Reshaping a helical binder for a prolyl isomerase, one residue at a time

The target is a peptidyl-prolyl cis-trans isomerase from Chloroflexota, and the sequence shown may be one domain of the full protein.

Target sequence: MHACLSQLKTTPTPTAGSANPPALTGTPVNLSGGLQYYDVRVGCGPAAQSGSNVSLEYTSWLKRRGKKFDSSYDRQGQPLTFQLGQGKVIPGFDQGLDGMKQGGERIIIIPPALGYGAQANGPIPANSVLIFDVVMGSIS

Starting binder sequence: DDELLEKLESLDRMPDAEAFMRIMFLGYQFVQDVREKGLKSEAERKRFKERYRRLKRAMRKLIRRIGGEDPQMKRNIKRAIDTMKRVVYRSEQ

Backbone model:
């Protein structure tokens, strides 16, 4: 067994969906449209790509004031599952997950154009920049 | 409560992907509100159960709108409904 598989067996059980966004370290990878990400941990095995079925945990915050607005950890840790790159989720999430590997953790900074855009919806103001912390589970 | 109705009505005017992400957020807010306030009185229980029913109705509407084309997304929404149900109908506090 490779060291990578041992890392995957270590449960990445962060404290349930932290109220505060994680500290960012290093230089982000810049993608099209102002999308950015930071790899906290690179996983193992095949990378997720368009068409992959992914299963993941996430927590999300508004960049402004760092206000948490969603987390799969607060739904009994039930992972979110969907087919990547097929427009099943907001574009920045769909695009920011590309290339992640199983067991990896990535922070994705989503500009409004790739997120919820100009339309406010309750506590998510118009033109919000979003922060997602994603732990990738299975990829198939 | 009237604010929730406006949020739920706005979902009908969104693309499926945006509506999905927003409904998951509204489900999260419900769970957090129940956990924070607790279910200590009959009035609170009744109010949260009504809010749960409205959210569930909107989530089931979204399941029908997604159709039979995406069983994973339907499952995501059904799991969110189940989580809300578990916290609002938990009899032991």
């Amino acid at each position: 067994m490779h060291a990578c598989l041992s890392q995957l067996k270590t449960t990445p059980t962060p404290t349930a969906g932290s109220a505060n966004p994680p500290a960012l370290t290093g230089t982000p990878v810049n993608l099209s449209g102002g999308l950015q990400y930071y790899d906290v941990r690179v996983g193992c095995g095949p990378a997720a790509q368009s068409g992959s079925n992914v299963s993941l945990e996430y927590t999300s915050w508004l960049k402004r004031r760092g206000k948490k607005f969603d987390s799969s950890y607060d739904r009994q840790g039930q992972p979110l599952t969907f087919q990547l790159g097929q427009g099943k989720v907001i574009p920045g999430f769909d695009q920011g997950l590309d290339g992640m590997k199983q067991g990896g953790e990535r922070i994705i900074i989503i500009p409004p154009a790739l997120g919820y855009g100009a339309q406010a919806n309750g506590p998510i103001p118009a033109n919000s920049v979003l922060i997602f912390d994603v732990v990738m589970g299975s990829i198939s | 409560d009237d604010e929730l109705l406006e949020k739920l009505e706005s979902l009908d005017r969104m693309p499926d992907a945006e509506a999905f992400m927003r409904i998951m957020f509204l489900g999260y807010q419900f769970v957090q509100d129940v956990r924070e306030k607790g279910l200590k009185s009959e009035a609170e229980r009744k109010r949260f159960k009504e809010r749960y029913r409205r959210l569930k109705r909107a989530m089931r509407k979204l399941i029908r709108r997604i159709g039979g084309e995406d069983p994973q997304m339907k499952r995501n929404i059904k799991r969110a409904i189940d989580t809300m149900k578990r916290v609002v109908y938990r009899s032991e506090q």

Everything said here about structure and binding is computed; none of it has been measured.

The first design makes the swap M21L in the starting binder, which serves as the first parent. Met21 sits in helix 2 of the binder and packs against the target's Val89, Ile90, Tyr116 and Phe132, a largely greasy patch. M21L may render the binder far less potent at binding the target than the parent, according to the prediction. The model no longer settles on a pose it trusts, so there are no new contacts to read. Leucine is just as greasy but shorter and branched, so the likely trouble is shape rather than polarity. The parent stays as it was.

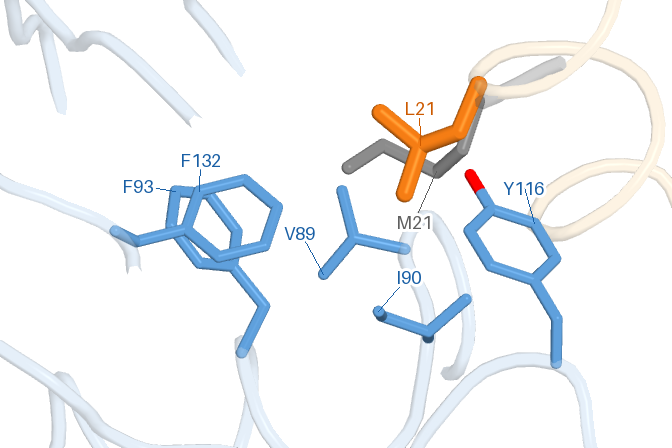
Close-up of M21L, with the old side chain in gray, the new one in orange and the target's Val89, Ile90, Phe93, Tyr116 and Phe132 in blue. These views use one predicted model apiece and draw its polar contacts as dashes; the text follows the consensus of the predictions, so the two can differ.

The next design swaps Q72E, in helix 4 of the binder. Gln72 hydrogen-bonds to the target's Asn53 and packs on its Thr81 and Phe82. Predicted binding of the target deteriorates after Q72E, and the parent is kept. Again no reliable pose comes out, so the fate of the hydrogen bond is unknown. Glutamate is nearly the same size as glutamine but carries a negative charge, and that charge is probably what this spot tolerates poorly.

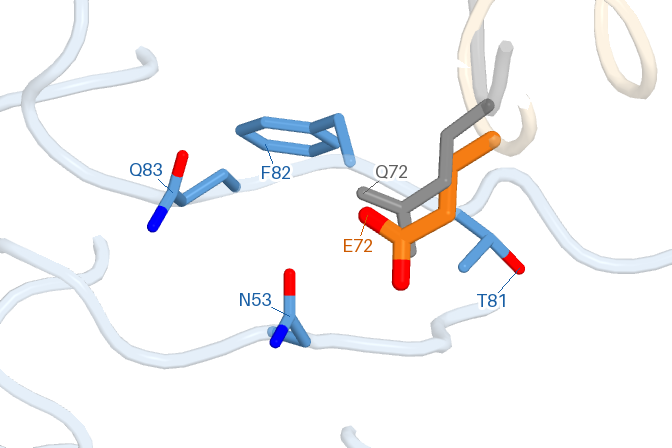
Close-up of Q72E, with the target's Asn53, Thr81, Phe82 and Gln83.

Now Y28N. Tyr28, in helix 2, lays its ring against the target's Lys68, Phe69, Asp70 and Asp74. Once Y28N is made, the binder is expected to grip the target about as tightly as the parent does, and the parent is not replaced. The small, polar Asn28 keeps only a slight touch on Asp74, and the whole pose shifts. The binder's Leu4 now reaches Gly122 and its Pro15 reaches Gly87 and Lys88, while Ala17, Phe20 and Met21 all let go of Val89. Perhaps the new contacts make up for the lost ones, which would explain a level result despite the loss of a large aromatic ring.

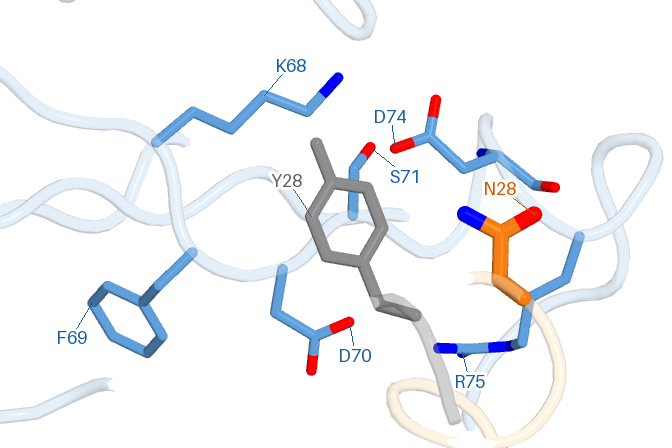
Close-up of Y28N, with the target's Lys68, Phe69, Asp70, Ser71, Asp74 and Arg75.

The next design swaps E18D. Glu18 is in helix 2, packed on the target's Tyr116. Against the target, the E18D variant is predicted to perform far worse than the parent, which therefore stands. The model offers no dependable pose. Aspartate keeps the negative charge but is one carbon shorter, so a loss of reach toward Tyr116 is a reasonable guess.

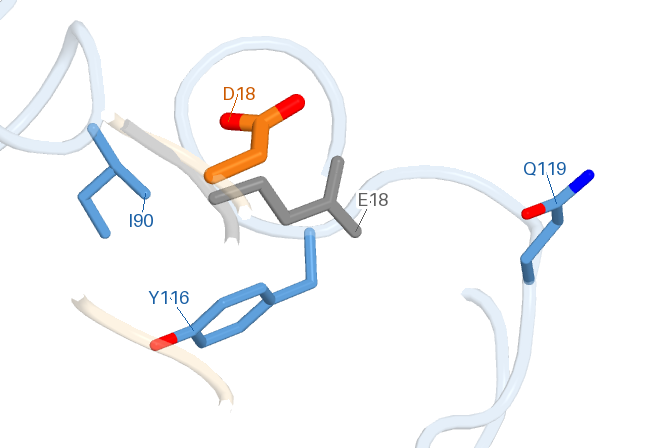
Close-up of E18D, with the target's Ile90, Tyr116 and Gln119.

M24K comes next, also in helix 2. Met24 packs on the target's Arg75. If the binder is given M24K, it will likely bind the target much worse, by the model's estimate, and the parent is unchanged. The predicted pose is too uncertain to interpret. Lysine is about as long as methionine but positively charged, and so is Arg75; repulsion between the two is the likely problem.

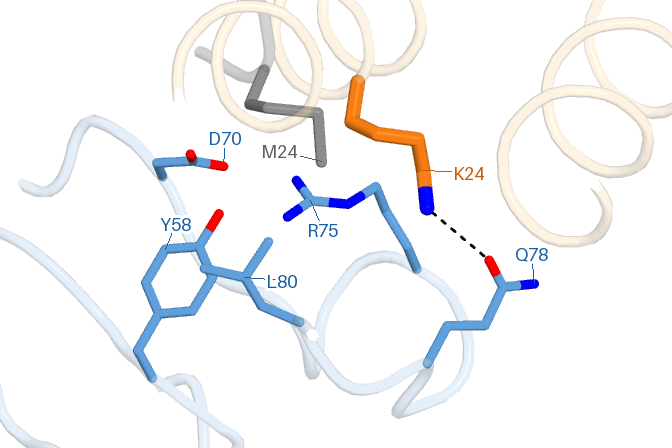
Close-up of M24K, with the target's Tyr58, Asp70, Arg75, Gln78 and Leu80.

The next design puts a lysine elsewhere in the same helix: F20K. Phe20 packs on the target's Leu80 and Val89, two greasy side chains. Here is the call for F20K: predicted binding is far down, and the parent remains. No trustworthy pose emerges. A charged side chain makes a poor partner for leucine and valine, which probably accounts for much of the drop.

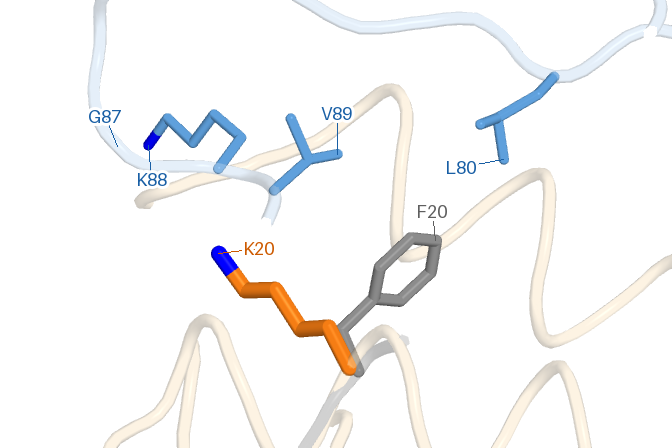
Close-up of F20K, the variant laid onto the earlier design's pose, with the target's Leu80, Gly87, Lys88 and Val89.

Position 18 returns with a different swap, E18M. In the parent, Glu18 still packs on the target's Tyr116. E18M may render the binder less potent at binding the target than the parent, the prediction says, so the parent holds. Once more the model cannot place the binder with confidence. Methionine keeps the length but gives up the charge. Taken with E18D, this hints that both the reach and the charge of glutamate matter here.

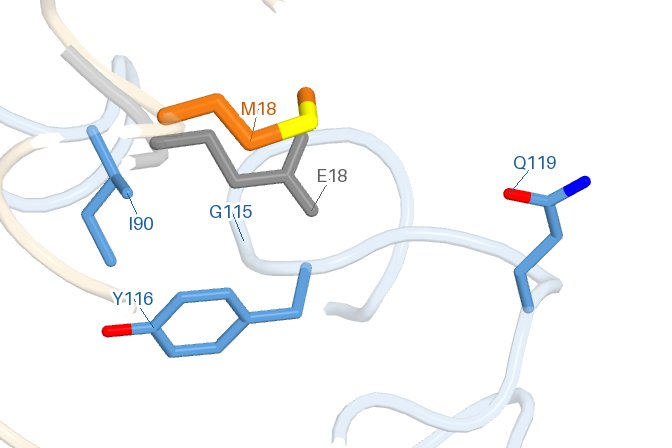
Close-up of E18M, with the target's Ile90, Gly115, Tyr116 and Gln119.

The next design swaps D70E. Asp70 of the binder lies in the loop just before helix 4, where it packs on the target's Lys88 and forms a salt bridge with it. Predicted binding of the target by this binder deteriorates after D70E, and the parent is retained. The pose is not reliable enough to show whether the salt bridge survives. Since glutamate has the same charge, its extra length is the likelier culprit.

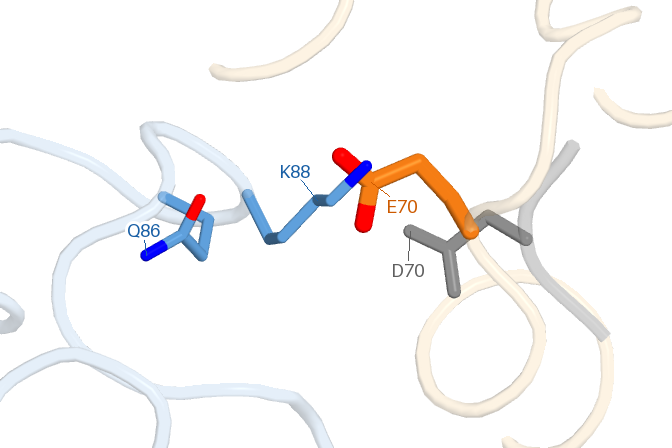
Close-up of D70E, the variant laid onto the earlier design's pose, with the target's Gln86 and Lys88.

The same loop position is then given a histidine, D70H, replacing the same contact and salt bridge with Lys88. Once D70H is made, the binder is expected to grip the target far more loosely than the parent does. The parent stays, and no pose is clear enough to describe. Histidine lacks aspartate's negative charge, so it cannot replace the salt bridge to a lysine, which fits the large predicted loss.

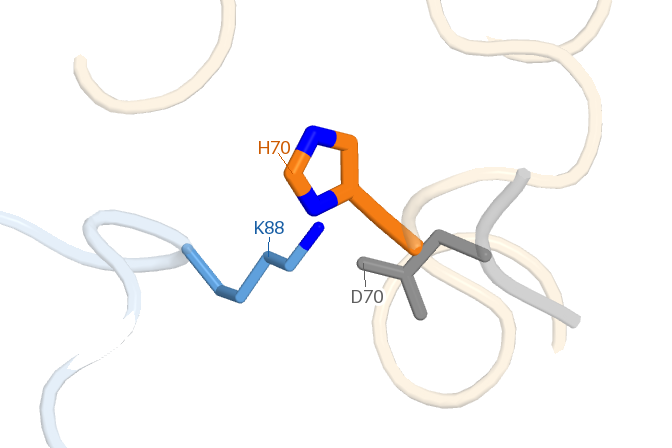
Close-up of D70H, the variant laid onto the earlier design's pose, with the target's Lys88.

The next design swaps L26I, in helix 2. Leu26 has no steady contact with the target. Against the target, the L26I variant is predicted to perform better than the parent, so it becomes the new parent. Ile26 does not touch the target either. The changes come at other residues: Met21 now packs on the target's Phe93 and Phe25 on its Asp70, while the binder's Asp70 no longer packs on Lys88. A small change in how the binder itself packs might nudge its neighbors into place, but the contacts do not prove that.

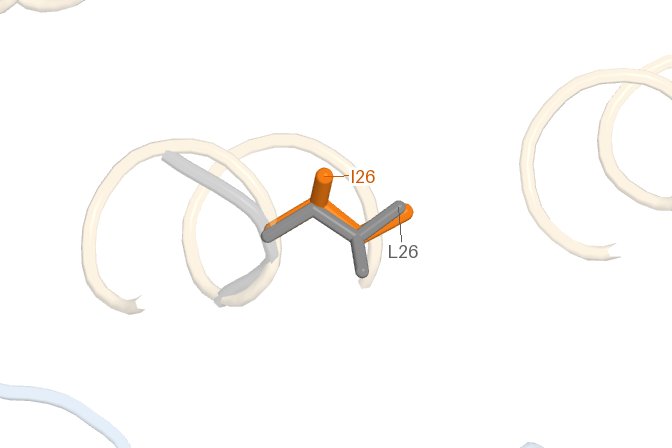
Close-up of L26I; no target residue is close enough to be drawn.

From this new parent, the next design swaps A80S. Ala80 is in helix 4 and only grazes the target's Arg75. If the binder is given A80S, it will likely bind the target much worse, on the model's reckoning, and the parent is kept. There is no pose to lean on. Serine adds just one hydroxyl to alanine, and so slight a contact does not explain so large a predicted drop.

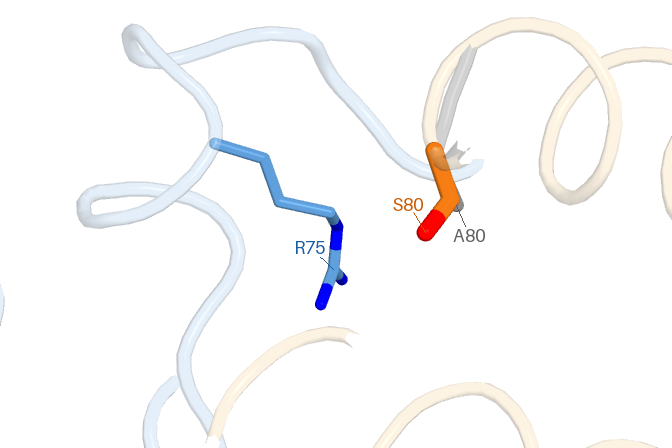
Close-up of A80S, the variant laid onto the earlier design's pose, with the target's Arg75.

Next is F25K. Phe25, in helix 2, packs on the target's Phe69, Asp70, Pro123 and Ile124. Here is the call for F25K: predicted binding is sharply down, and the parent does not change. The model reaches no firm pose. Lysine could in principle suit Asp70, but it brings a charge up against Phe69, Pro123 and Ile124, and that is the probable cost.

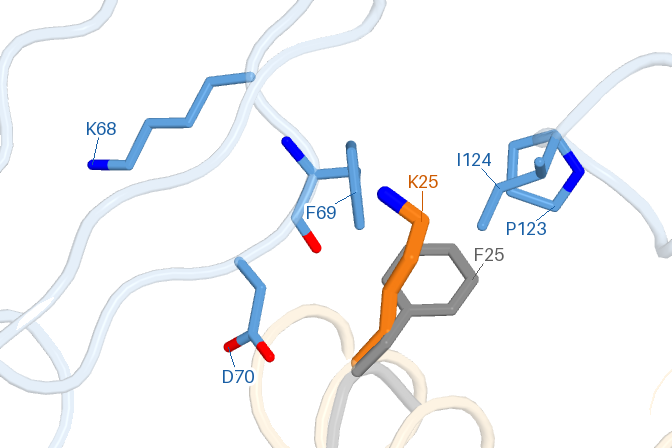
Close-up of F25K, the variant laid onto the earlier design's pose, with the target's Lys68, Phe69, Asp70, Pro123 and Ile124.

The next design swaps A17D near the start of helix 2, where the small Ala17 packs on the target's Val89. A17D may render the binder far less potent at binding the target than the parent, as modelled, and the parent stands. The new pose is left unresolved. Aspartate is larger than alanine and charged, and neither trait suits close packing against a valine.

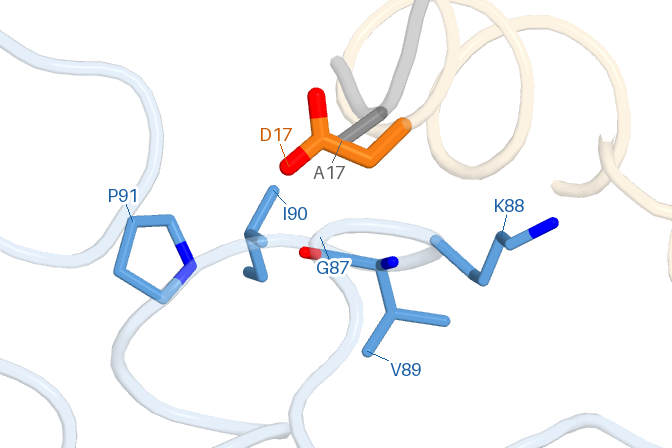
Close-up of A17D, the variant laid onto the earlier design's pose, with the target's Gly87, Lys88, Val89, Ile90 and Pro91.

E18D is tried again, this time in the parent that carries L26I. Glu18 still packs on the target's Tyr116. Predicted binding of the target again deteriorates badly after E18D, and the parent is kept. As before, the pose cannot be trusted. The repeat suggests that the need for glutamate's extra length does not depend on which residue sits at position 26.

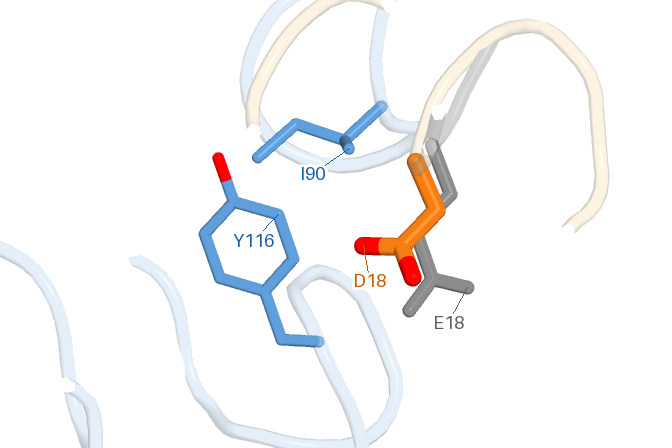
Close-up of E18D, the variant laid onto the earlier design's pose, with the target's Ile90 and Tyr116.

Position 28 also comes back, with Y28S. Tyr28 still packs on the target's Lys68, Phe69, Asp70 and Asp74. Once Y28S is made, the binder is expected to grip the target more loosely than the parent does, so the parent remains. The predicted pose is a different one, in which Ser28 sits against Tyr116 and Asn121. Serine is too small to fill the tyrosine's place, which may let the binder settle elsewhere. Y28N also moved the pose, though without a predicted loss, and in a different parent.

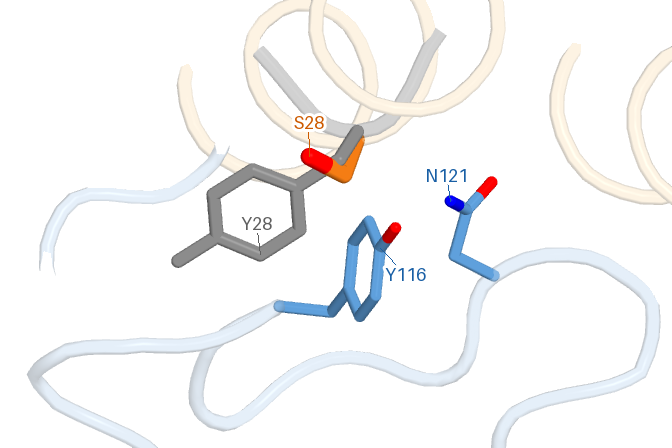
Close-up of Y28S, the old binder laid onto the new pose, with the target's Tyr116 and Asn121.

The next design swaps R22M in helix 2. Arg22 packs on the target's Tyr116 and Asn121 and hydrogen-bonds to Asn121. Against the target, the R22M variant is predicted to perform far better than the parent, and it becomes the new parent. Met22 keeps Tyr116 and Asn121 and adds Pro123 and Ile124, while its backbone hydrogen-bonds to Tyr116. Nearby, Met14 now packs on Asn121 and the backbone of Glu18 hydrogen-bonds to Tyr116; Met21 gives up Tyr116, and Asn76 loses its hydrogen bond to Thr81. A long, uncharged, greasy side chain probably suits the proline and isoleucine better than a charged arginine does.

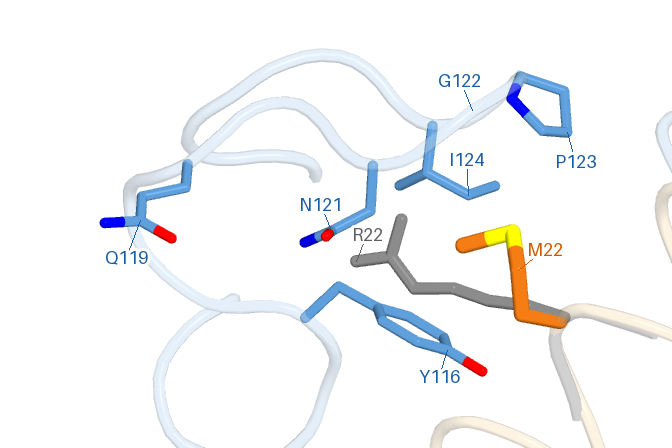
Close-up of R22M, with the target's Tyr116, Gln119, Asn121, Gly122, Pro123 and Ile124.

Met14 has just gained a contact, and the next design swaps it: M14T. It lies in the loop ahead of helix 2 and packs on the target's Asn121. If the binder is given M14T, it will likely bind the target much worse, the model suggests, so the parent holds. No solid pose is available. Threonine is much shorter than methionine and probably cannot cover Asn121 in the same way.

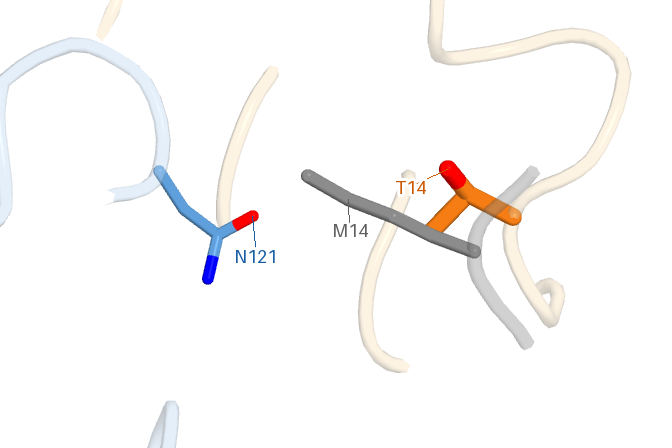
Close-up of M14T, the variant laid onto the earlier design's pose, with the target's Asn121.

The next design swaps F25A. In this parent, Phe25 packs on the target's Phe69, Asp70, Tyr116 and Ile124. Here is the call for F25A: predicted binding is up, and the variant becomes the new parent. Ala25 only brushes Phe69, Asp70 and Pro123, and the backbone hydrogen bonds from Glu18 and Met22 to Tyr116 disappear. On contacts alone this looks like a loss, so they do not explain the gain.

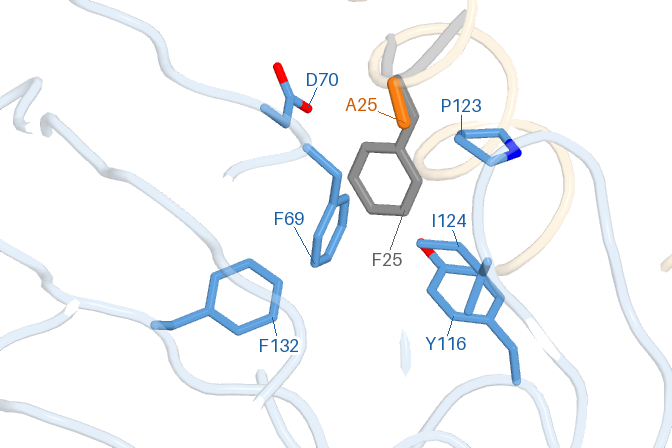
Close-up of F25A, with the target's Phe69, Asp70, Tyr116, Pro123, Ile124 and Phe132.

That variant is the best design overall. It carries L26I, R22M and F25A, and it is predicted to bind far better than the starting binder.

Final binder sequence: DDELLEKLESLDRMPDAEAFMMIMAIGYQFVQDVREKGLKSEAERKRFKERYRRLKRAMRKLIRRIGGEDPQMKRNIKRAIDTMKRVVYRSEQ

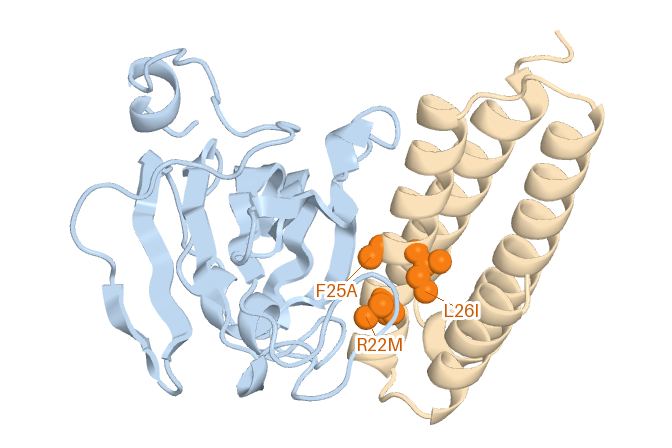
The whole final complex, with the target in pale blue, the binder in pale orange and the side chains that differ from the start as orange spheres.

What does this target want from a binder? The predictions favor a helix 2 that presents mostly greasy side chains of the right shape. At position 21, methionine over Val89, Ile90, Phe93 and Phe132 is favored over leucine. Position 20 wants an uncharged, greasy group such as phenylalanine against Leu80 and Val89, and position 17 a small, uncharged one such as alanine beside Val89. At position 22, methionine is favored over arginine, reaching Tyr116, Asn121, Pro123 and Ile124. Position 24 should avoid a positive charge, because the target's Arg75 is there.

Some positions need more specific chemistry. Position 18 favors glutamate beside Tyr116, over both the shorter acid and the uncharged methionine. Position 70 favors aspartate, whose salt bridge with Lys88 is present in the final design; a longer acid and a histidine both fare worse. Position 72 favors neutral glutamine, which hydrogen-bonds to Asn53. Position 14, in the loop, favors methionine over threonine against Asn121.

Other lessons are less certain. Tyrosine at position 28 packs broadly on Lys68, Phe69, Asp70 and Asp74, yet asparagine is predicted to do about as well and serine worse, each in a different parent. At position 25, lysine is strongly disfavored and alanine favored over phenylalanine, but alanine was tried only after R22M was in place, so its benefit may depend on that methionine. Isoleucine at position 26 helps without touching the target, and serine at position 80 hurts for no visible reason. Residues with little or no contact can therefore still matter, and a longer list of contacts does not guarantee a better prediction.